Side-chain edits in a minibinder against RNA polymerase sigma-70

The binder covered a mostly helical surface of RNA polymerase subunit sigma-70, where leucines, valines and alanines formed a nonpolar patch accompanied by arginines and glutamines. The binder itself was a chain of 63 residues folded into three helices.

Target sequence: MHPVTDELVAAATDGEPGALRSIYEALAPRVSGYLRSHGSSDPEGLTQDVFLTLFHRLPDLTGGAAGLRTFTFSLAHARVVDELRTRQRQPGSVPYEPETDQRTSDSAETVAVRTLGTQQALALVEGLNQGQRDVVLLRVVAGLSLEETATTLGRSVGSVKQLQRRGLLALRATAHDLGVTPGTDRR

Starting binder sequence: SKEREIRALGLFGFILYLQNRDDGEIQEIIEDIFRNFYKANADVFDKAMAEFKEAFRRAGVKV

Predicted structure:
Amino acid sequence: MHPVTDELVAAATDGEPGALRSIYEALAPRVSGYLRSHGSSDPEGLTQDVFLTLFHRLPDLTGGAAGLRTFTFSLAHARVVDELRTRQRQPGSVPYEPETDQRTSDSAETVAVRTLGTQQALALVEGLNQGQRDVVLLRVVAGLSLEETATTLGRSVGSVKQLQRRGLLALRATAHDLGVTPGTDRR
Amino acid sequence: SKEREIRALGLFGFILYLQNRDDGEIQEIIEDIFRNFYKANADVFDKAMAEFKEAFRRAGVKV
Repeated sequence: MHPVTDELVAAATDGEPGALRSIYEALAPRVSGYLRSHGSSDPEGLTQDVFLTLFHRLPDLTGGAAGLRTFTFSLAHARVVDELRTRQRQPGSVPYEPETDQRTSDSAETVAVRTLGTQQALALVEGLNQGQRDVVLLRVVAGLSLEETATTLGRSVGSVKQLQRRGLLALRATAHDLGVTPGTDRR
Repeated sequence: SKEREIRALGLFGFILYLQNRDDGEIQEIIEDIFRNFYKANADVFDKAMAEFKEAFRRAGVKV
């Protein structure tokens, strides 16, 4: 589900203002959701920084839609890592979660971003190690392919596949614990 | 709560299921996850999966 096409990226590179808006509208919710799912306290601010940098660098960008996605999420990843290092010096902060969710969209991506950005979803992915969490969030929230995820993280595709698999096995163990009921254990 | 865990992990599994249609090992792991969520609370799991399928179908995603 990548509404950003090679044609849209080409139009944006040619300076078409509507194309830039279309790219922003297609990607910004995923960027914000990725940052929020990683625990950013200011995902909207970091999202703005990501897109300002993206649009400044757009004339130098290669690789069409896939190149745009990987560069965008490489920026987002770097931003949230920097924030987490700074927040490590100020322990006790909890990411803000909006009290009210206005009905803005019924899209699958919006449902996924909202659900995975909640404190409950953050707690569940905290059980994964850093590499597993990075891969899982890029695959699920950002919607990247295995190859795009590998490029974004500077890892091999084989490494990304293994991190995804190990992350899923860890989640399977959690699911197994939830499925245990009184009088039944089917290991 | 366990209901919230089932919904969150169920959505996670559902998305990865769709994204890894060509990987039988991953599909099997996710199906095992789903079986355990169903055992934990069939009503919550069934409602969540119906909600996810409808949302993705409305977005044009083949479910």

Every structure and binding outcome here was computed, and none was measured. Each trial edited the running best, initially the starting design, and its edits were carried forward only if predicted binding improved.

Trial 1 combined L16I, I29L and R58S. Binder L16, in helix 1, rested on target V140 and L168. Binder I29, in helix 2, lay against target L168, L169 and R172, while R58 in binder helix 3 only grazed target D106. Predicted binding was greatly diminished, and the edits were dropped. The variant could not be placed reliably on the target, so there were no new contacts to read. Leucine and isoleucine are equal in size but branch at different carbons, which may matter in a close fit, although no single edit could be blamed.

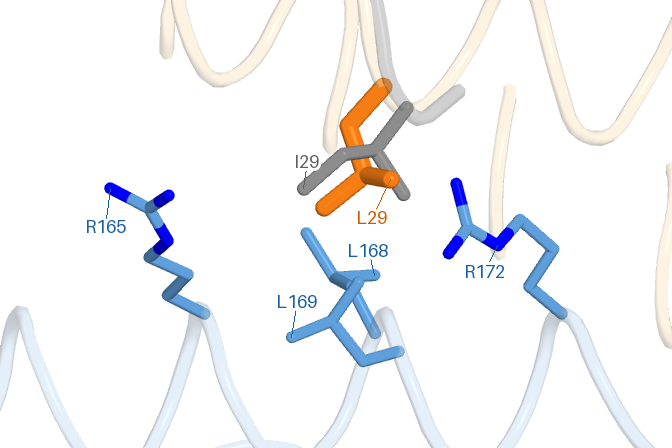
Binder edit I29L, with the old side chain gray, the new one orange, and target R165, L168, L169 and R172 blue. Here and below, any dashes link polar atoms that lie close in one sampled model; the text counts only contacts that most of the models share.

Trial 2 joined L16I with F37W and A40F. Binder L16 touched target V140 and L168; in binder helix 2, F37 touched target A175 and L178, and A40 touched target L178. This variant's modelled binding was weaker than that of the running best, and it was set aside. Binder I16 kept the same partners and F40 reached target L178 and G179, but W37 had no stable contact. Binder I6 and L9 picked up target L178 and A175, respectively, while E5 lost target L178, L9 lost target T174, and K39 lost target G179. The larger rings may have crowded this end of the interface, though L16I could also have contributed.

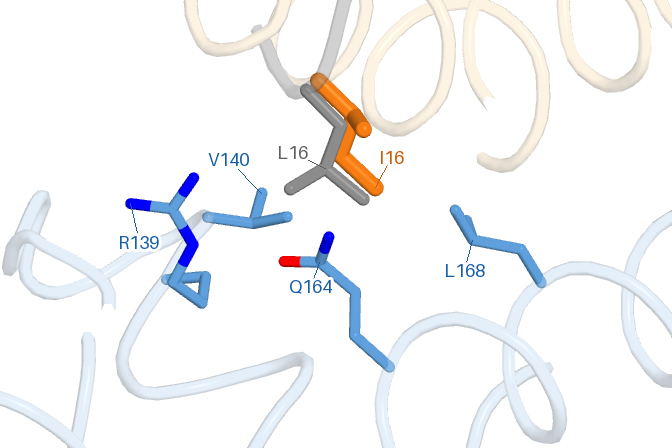
Binder edit L16I beside target R139, V140, Q164 and L168.

Trial 3 made L11M, L16K and N20W. Binder L11, in helix 1, touched target A112 and T115, L16 sat on target V140 and L168, and the binder's loop residue N20 hydrogen-bonded to target R139 and Q164. The interface was predicted to bind far worse, and the starting design stayed. No dependable bound arrangement emerged. Lysine would bring a charge against nonpolar side chains, and tryptophan cannot reproduce the hydrogen bonding of a small amide. Either could have been costly, but neither was tested alone.

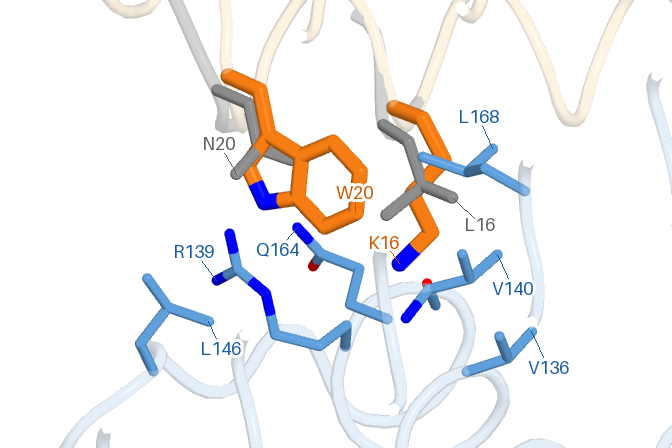
Binder edits L16K and N20W, laid onto the earlier design's pose, near target R139, V140, Q164 and L168.

Trial 4 made F12I, I15T and F52Y. In binder helix 1, F12 touched target V136 and V140, and I15 touched target V140. Binder F52, in helix 3, had no consistent partner. Together the edits greatly stabilized the predicted complex, and all three entered the running best. Binder I12 now met target L116, V136 and L171, T15 stayed on target V140, and Y52 reached target V111. A compact aliphatic side chain may have nested better among the target helices than the ring did, with tyrosine adding support from helix 3, but the gain belonged to the set.

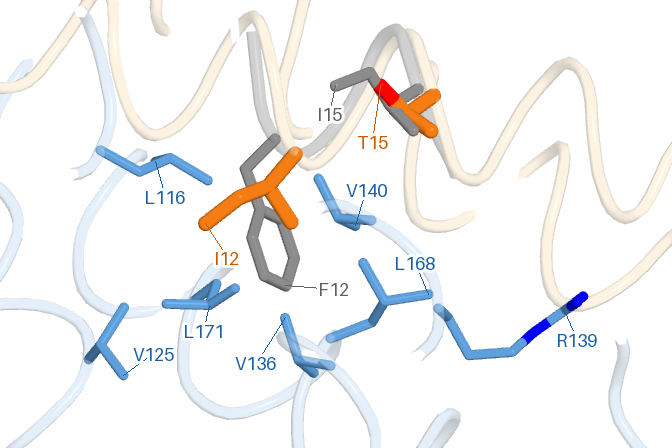
Binder edits F12I and I15T among target L116, V136, V140 and L171.

Trial 5 examined F37L alone. In the running best, binder F37 lay against target A175. Predicted binding was enhanced by the edit, which was carried forward. Binder L37 still touched target A175, and binder L9 now touched it too. Leucine probably preserved the nonpolar contact while leaving room for helix 1 to settle. That reading also fitted the poorer result of the variant with a bulkier tryptophan here.

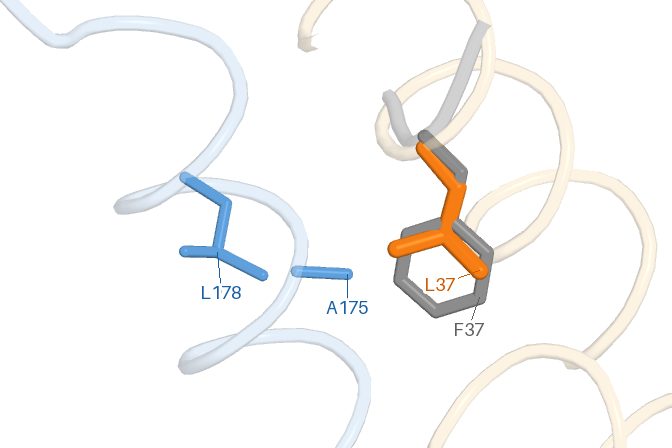
Binder edit F37L beside target A175 and L178.

Trial 6 made R4T near the start of binder helix 1, where arginine leaned on target Q120. The variant's computed binding was on par with that of the running best, so arginine stayed. Threonine touched the same glutamine, suggesting that this contact needed neither length nor positive charge.

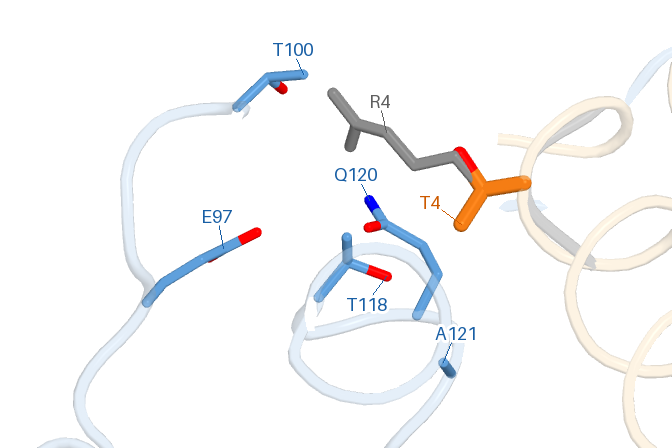
Binder edit R4T near target T118, Q120 and A121.

Trial 7 made I33G, removing a side chain of binder helix 2 that met target L171, R172 and A175. The interface was predicted to bind about as well as before, and the edit was not kept. Glycine only brushed target R172 and A175. The contacts did not explain this tolerance, since glycine gives up packing and usually weakens a helix.

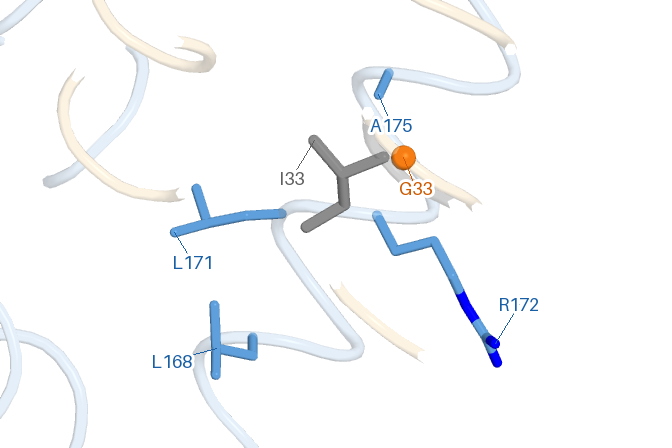
Binder edit I33G facing target L168, L171, R172 and A175.

Trial 8 combined L11I, E25D and L37R. Binder L11 by now touched target V111, A112, T115 and L116. In binder helix 2, E25 formed a salt bridge with target R165, and L37 touched target A175. The edits strongly destabilized the modelled complex and were dropped. Binder I11 lost target V111, the shorter D25 lost the salt bridge, and R37 only skimmed target A175, L178 and G179. Binder I12 also traded target V136 and L171 for V140, while helix 3 picked up target A108 and A112. Altered branching at binder position 11 or a charge at 37 may have shifted the nonpolar packing.

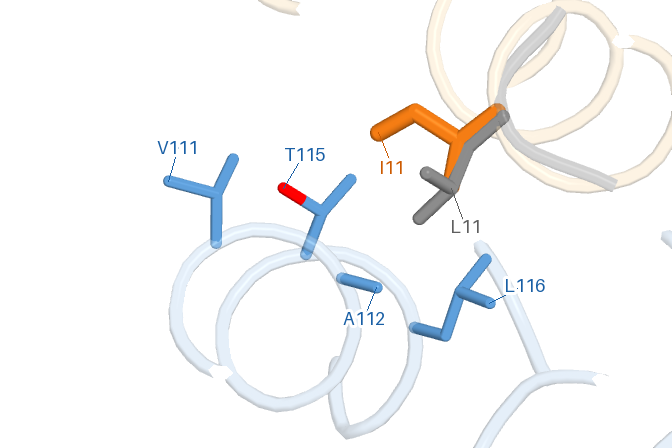
Binder edit L11I against target V111, A112, T115 and L116.

Trial 9 examined L11P, replacing the same binder leucine that lay across target V111, A112, T115 and L116. Predicted binding was sharply diminished, and leucine stayed. The variant had no trustworthy placement on the target. Proline lacks the backbone amide hydrogen that a helix uses, so it probably distorted helix 1 as well as removing the leucine's packing.

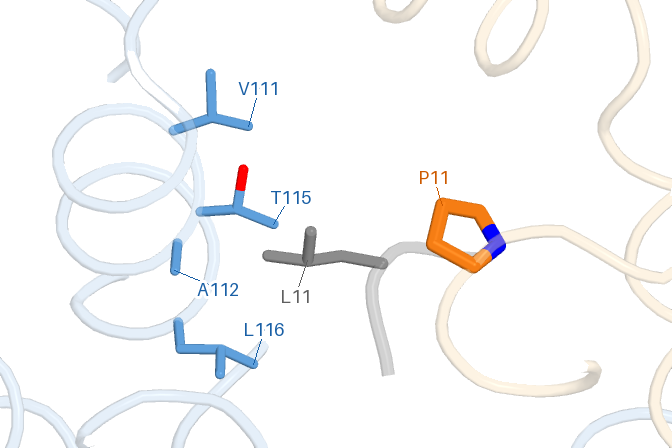
Binder edit L11P, laid onto the earlier design's pose, with target V111, A112, T115 and L116.

Trial 10 made R4Y at the binder arginine touching target Q120. Expected binding for this variant was level with that of the running best, which was retained. Tyrosine kept target Q120 and added target T118. The extra contact apparently counted for little at this polar site.

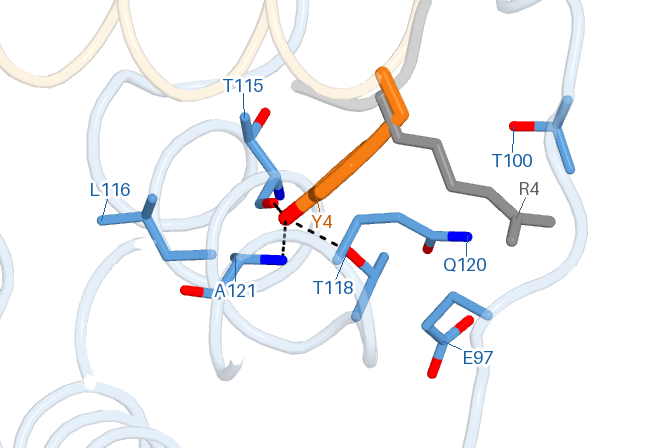
Binder edit R4Y near target T118, Q120 and A121.

Trial 11 combined R4L, I29W and F56M. Binder R4 touched target Q120, I29 met target L168, L169 and R172, and F56 in binder helix 3 rested on target A108. The modelled interface bound far worse, and none of the edits was kept. Binder L4 and M56 retained their partners, but W29 lost target R172. Binder L11 lost target V111 and L116, and I12 lost target V136, although I6 and L37 gained target L178 and I33 gained target L168. Tryptophan's bulk may have levered helix 1 out of position, but a contribution from the other edits could not be excluded.

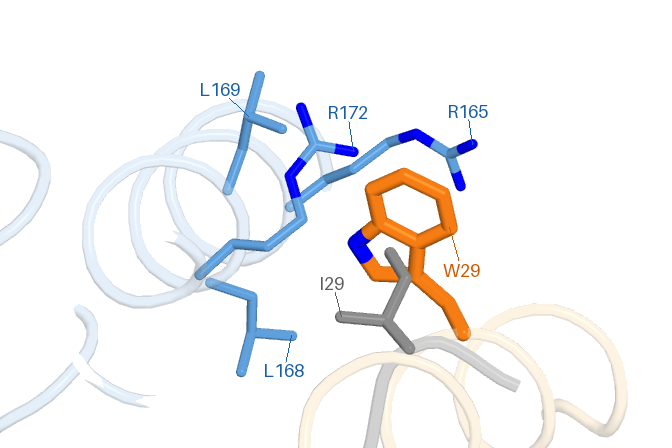
Binder edit I29W beside target R165, L168, L169 and R172.

Trial 12 made E5M in binder helix 1, where glutamate lay along target Q120, L124 and L178. The edit left the predicted stability of the complex essentially unchanged and was not adopted. Methionine kept these partners, while binder A55 and R58 gained target A108 and S105, respectively. The position seemed to work through its carbon chain, which either residue could supply.

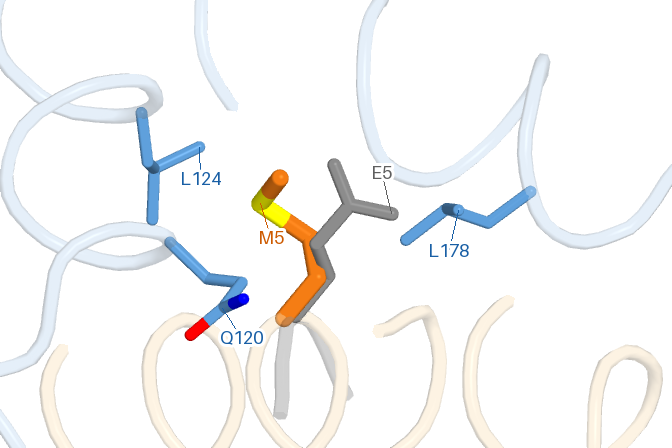
Binder edit E5M with target Q120, L124 and L178.

Trial 13 examined K2M. Binder K2, in helix 1, touched target L178 and hydrogen-bonded to target T181. Computed binding was largely unaffected, so lysine remained. Methionine kept the leucine contact but lost the hydrogen bond, and binder I12 gained target V140. A bond to a target loop, in competition with water, may have been worth little.

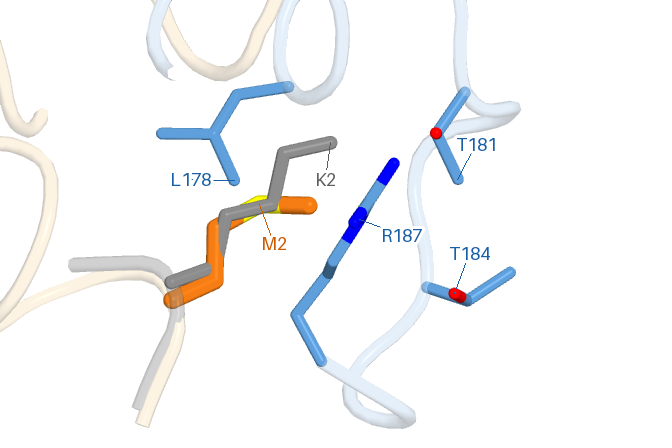
Binder edit K2M near target L178 and T181.

Trial 14 combined R4L, Q19M and E25S. Binder R4 touched target Q120, and E25 paired with target R165. Binder Q19, at the end of helix 1, lay against target R139 and hydrogen-bonded to it through both backbone and side chain. The variant's predicted binding was comparable to that of the running best, which stood. Binder L4 stayed on target Q120, and M19 lost the side-chain bond but kept the backbone bond and touched target R139 and G143. Binder S25 scarcely reached target R165, which binder I29 now contacted. The lost polar interactions were either dispensable or offset by new packing, making the broken salt bridge a less likely sole cause of the loss in trial 8.

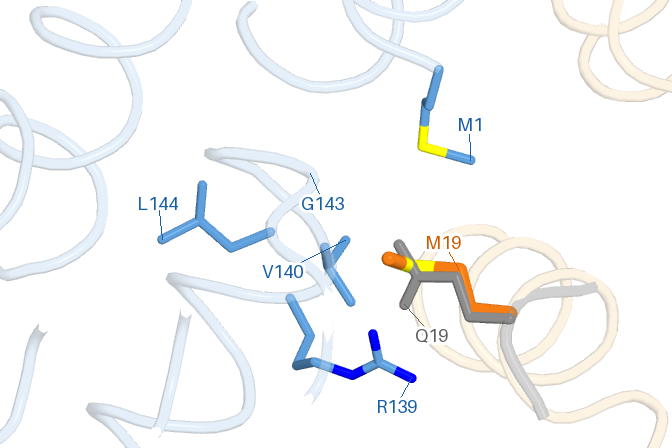
Binder edit Q19M beside target R139, V140 and G143.

Trial 15 made S1D at the binder's amino terminus, where serine had only a glancing contact with target Q120. The interface was expected to bind much the same, and serine stayed. Aspartate rested more fully on that glutamine, but a terminal residue was probably too mobile to contribute much.

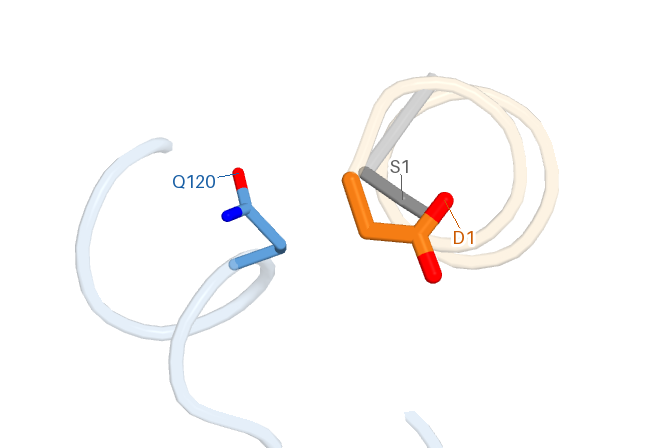
Binder edit S1D next to target Q120.

Trial 16 made N36H in binder helix 2, where asparagine touched target A175 and H176. The edit left the modelled complex about as stable as before and was not carried forward. Histidine met the same residues, so the site appeared to accept either polar side chain.

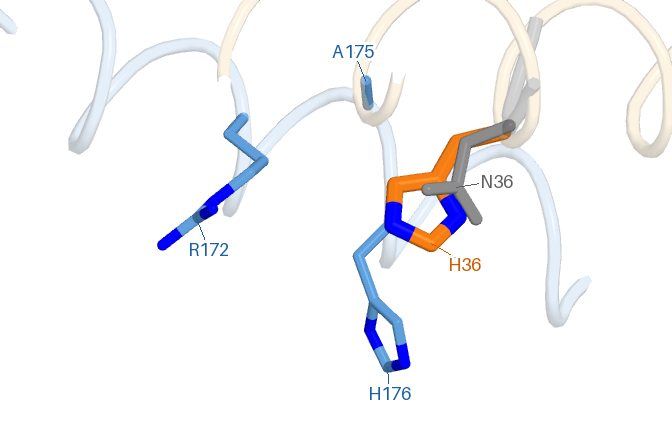
Binder edit N36H near target R172, A175 and H176.

Trial 17 combined R4L, L9W and I33W. Binder R4 touched target Q120, L9 in binder helix 1 met target L124, L171 and A175, and I33 met target L171, R172 and A175. Predicted binding was greatly diminished, and the edits were dropped. Binder L4 kept its partner, W9 added target T174, and W33 exchanged target A175 for L168. Meanwhile binder I12 lost target V136, and L37 lost target A175. Since R4L had been tolerated in trial 14, the likelier cause was crowding by one or both tryptophans around target L171.

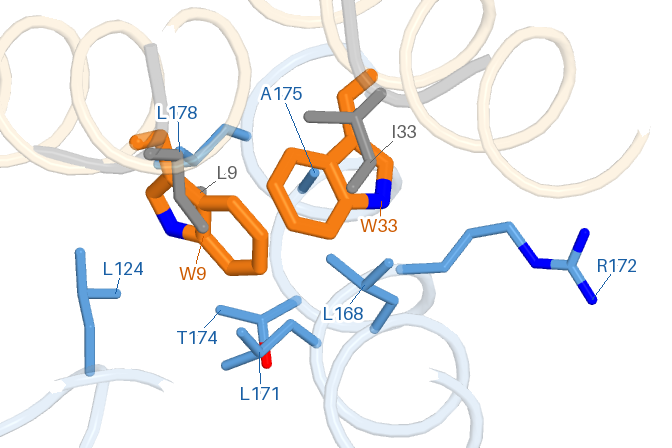
Binder edits L9W and I33W among target L124, L168, L171, R172, T174 and A175.

The best design overall was the trial 5 variant, carrying F12I, I15T, F37L and F52Y. It was predicted to bind far better than the starting design, and its interface was modelled with confidence.

Final binder sequence: SKEREIRALGLIGFTLYLQNRDDGEIQEIIEDIFRNLYKANADVFDKAMAEYKEAFRRAGVKV

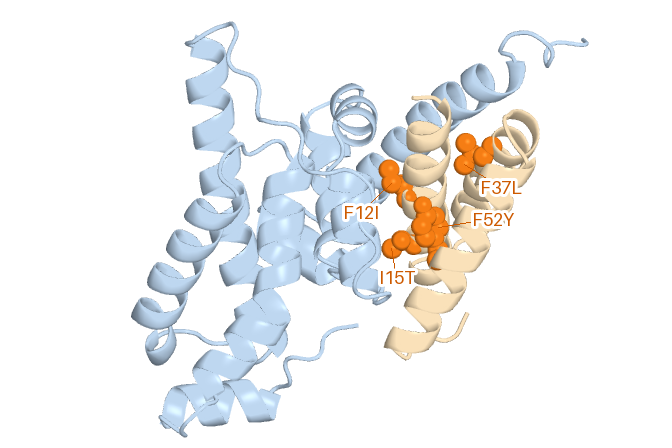
The whole final complex, with the target pale blue, the binder pale orange, and side chains that differ from the start as orange spheres.

Against this target, the predictions favored a core of medium-sized aliphatic side chains. In binder helix 1, L9, L11, I12 and L16 covered nonpolar target residues including V111, L116, L124, V136, V140 and L171. In binder helix 2, I26, I29, I30 and L37 followed the target helix through L168, L169 and A175. Leucine in place of phenylalanine at binder position 37 was the only isolated gain, while I12, T15 and Y52 were favored as a group. Binder N20 and D32 supplied polar partners for target R139, Q164 and R172, though their individual worth was not tested.

The predictions were permissive at binder positions 1, 2, 4, 5 and 36, accepted M19 and S25 together, and even tolerated glycine at 33. They disfavored proline at binder position 11. With less certainty about the individual culprit, they also disfavored combinations that placed large rings at 9, 20, 29, 33, 37 or 40, put a positive charge at 16 or 37, or swapped leucine and isoleucine at 11, 16 or 29.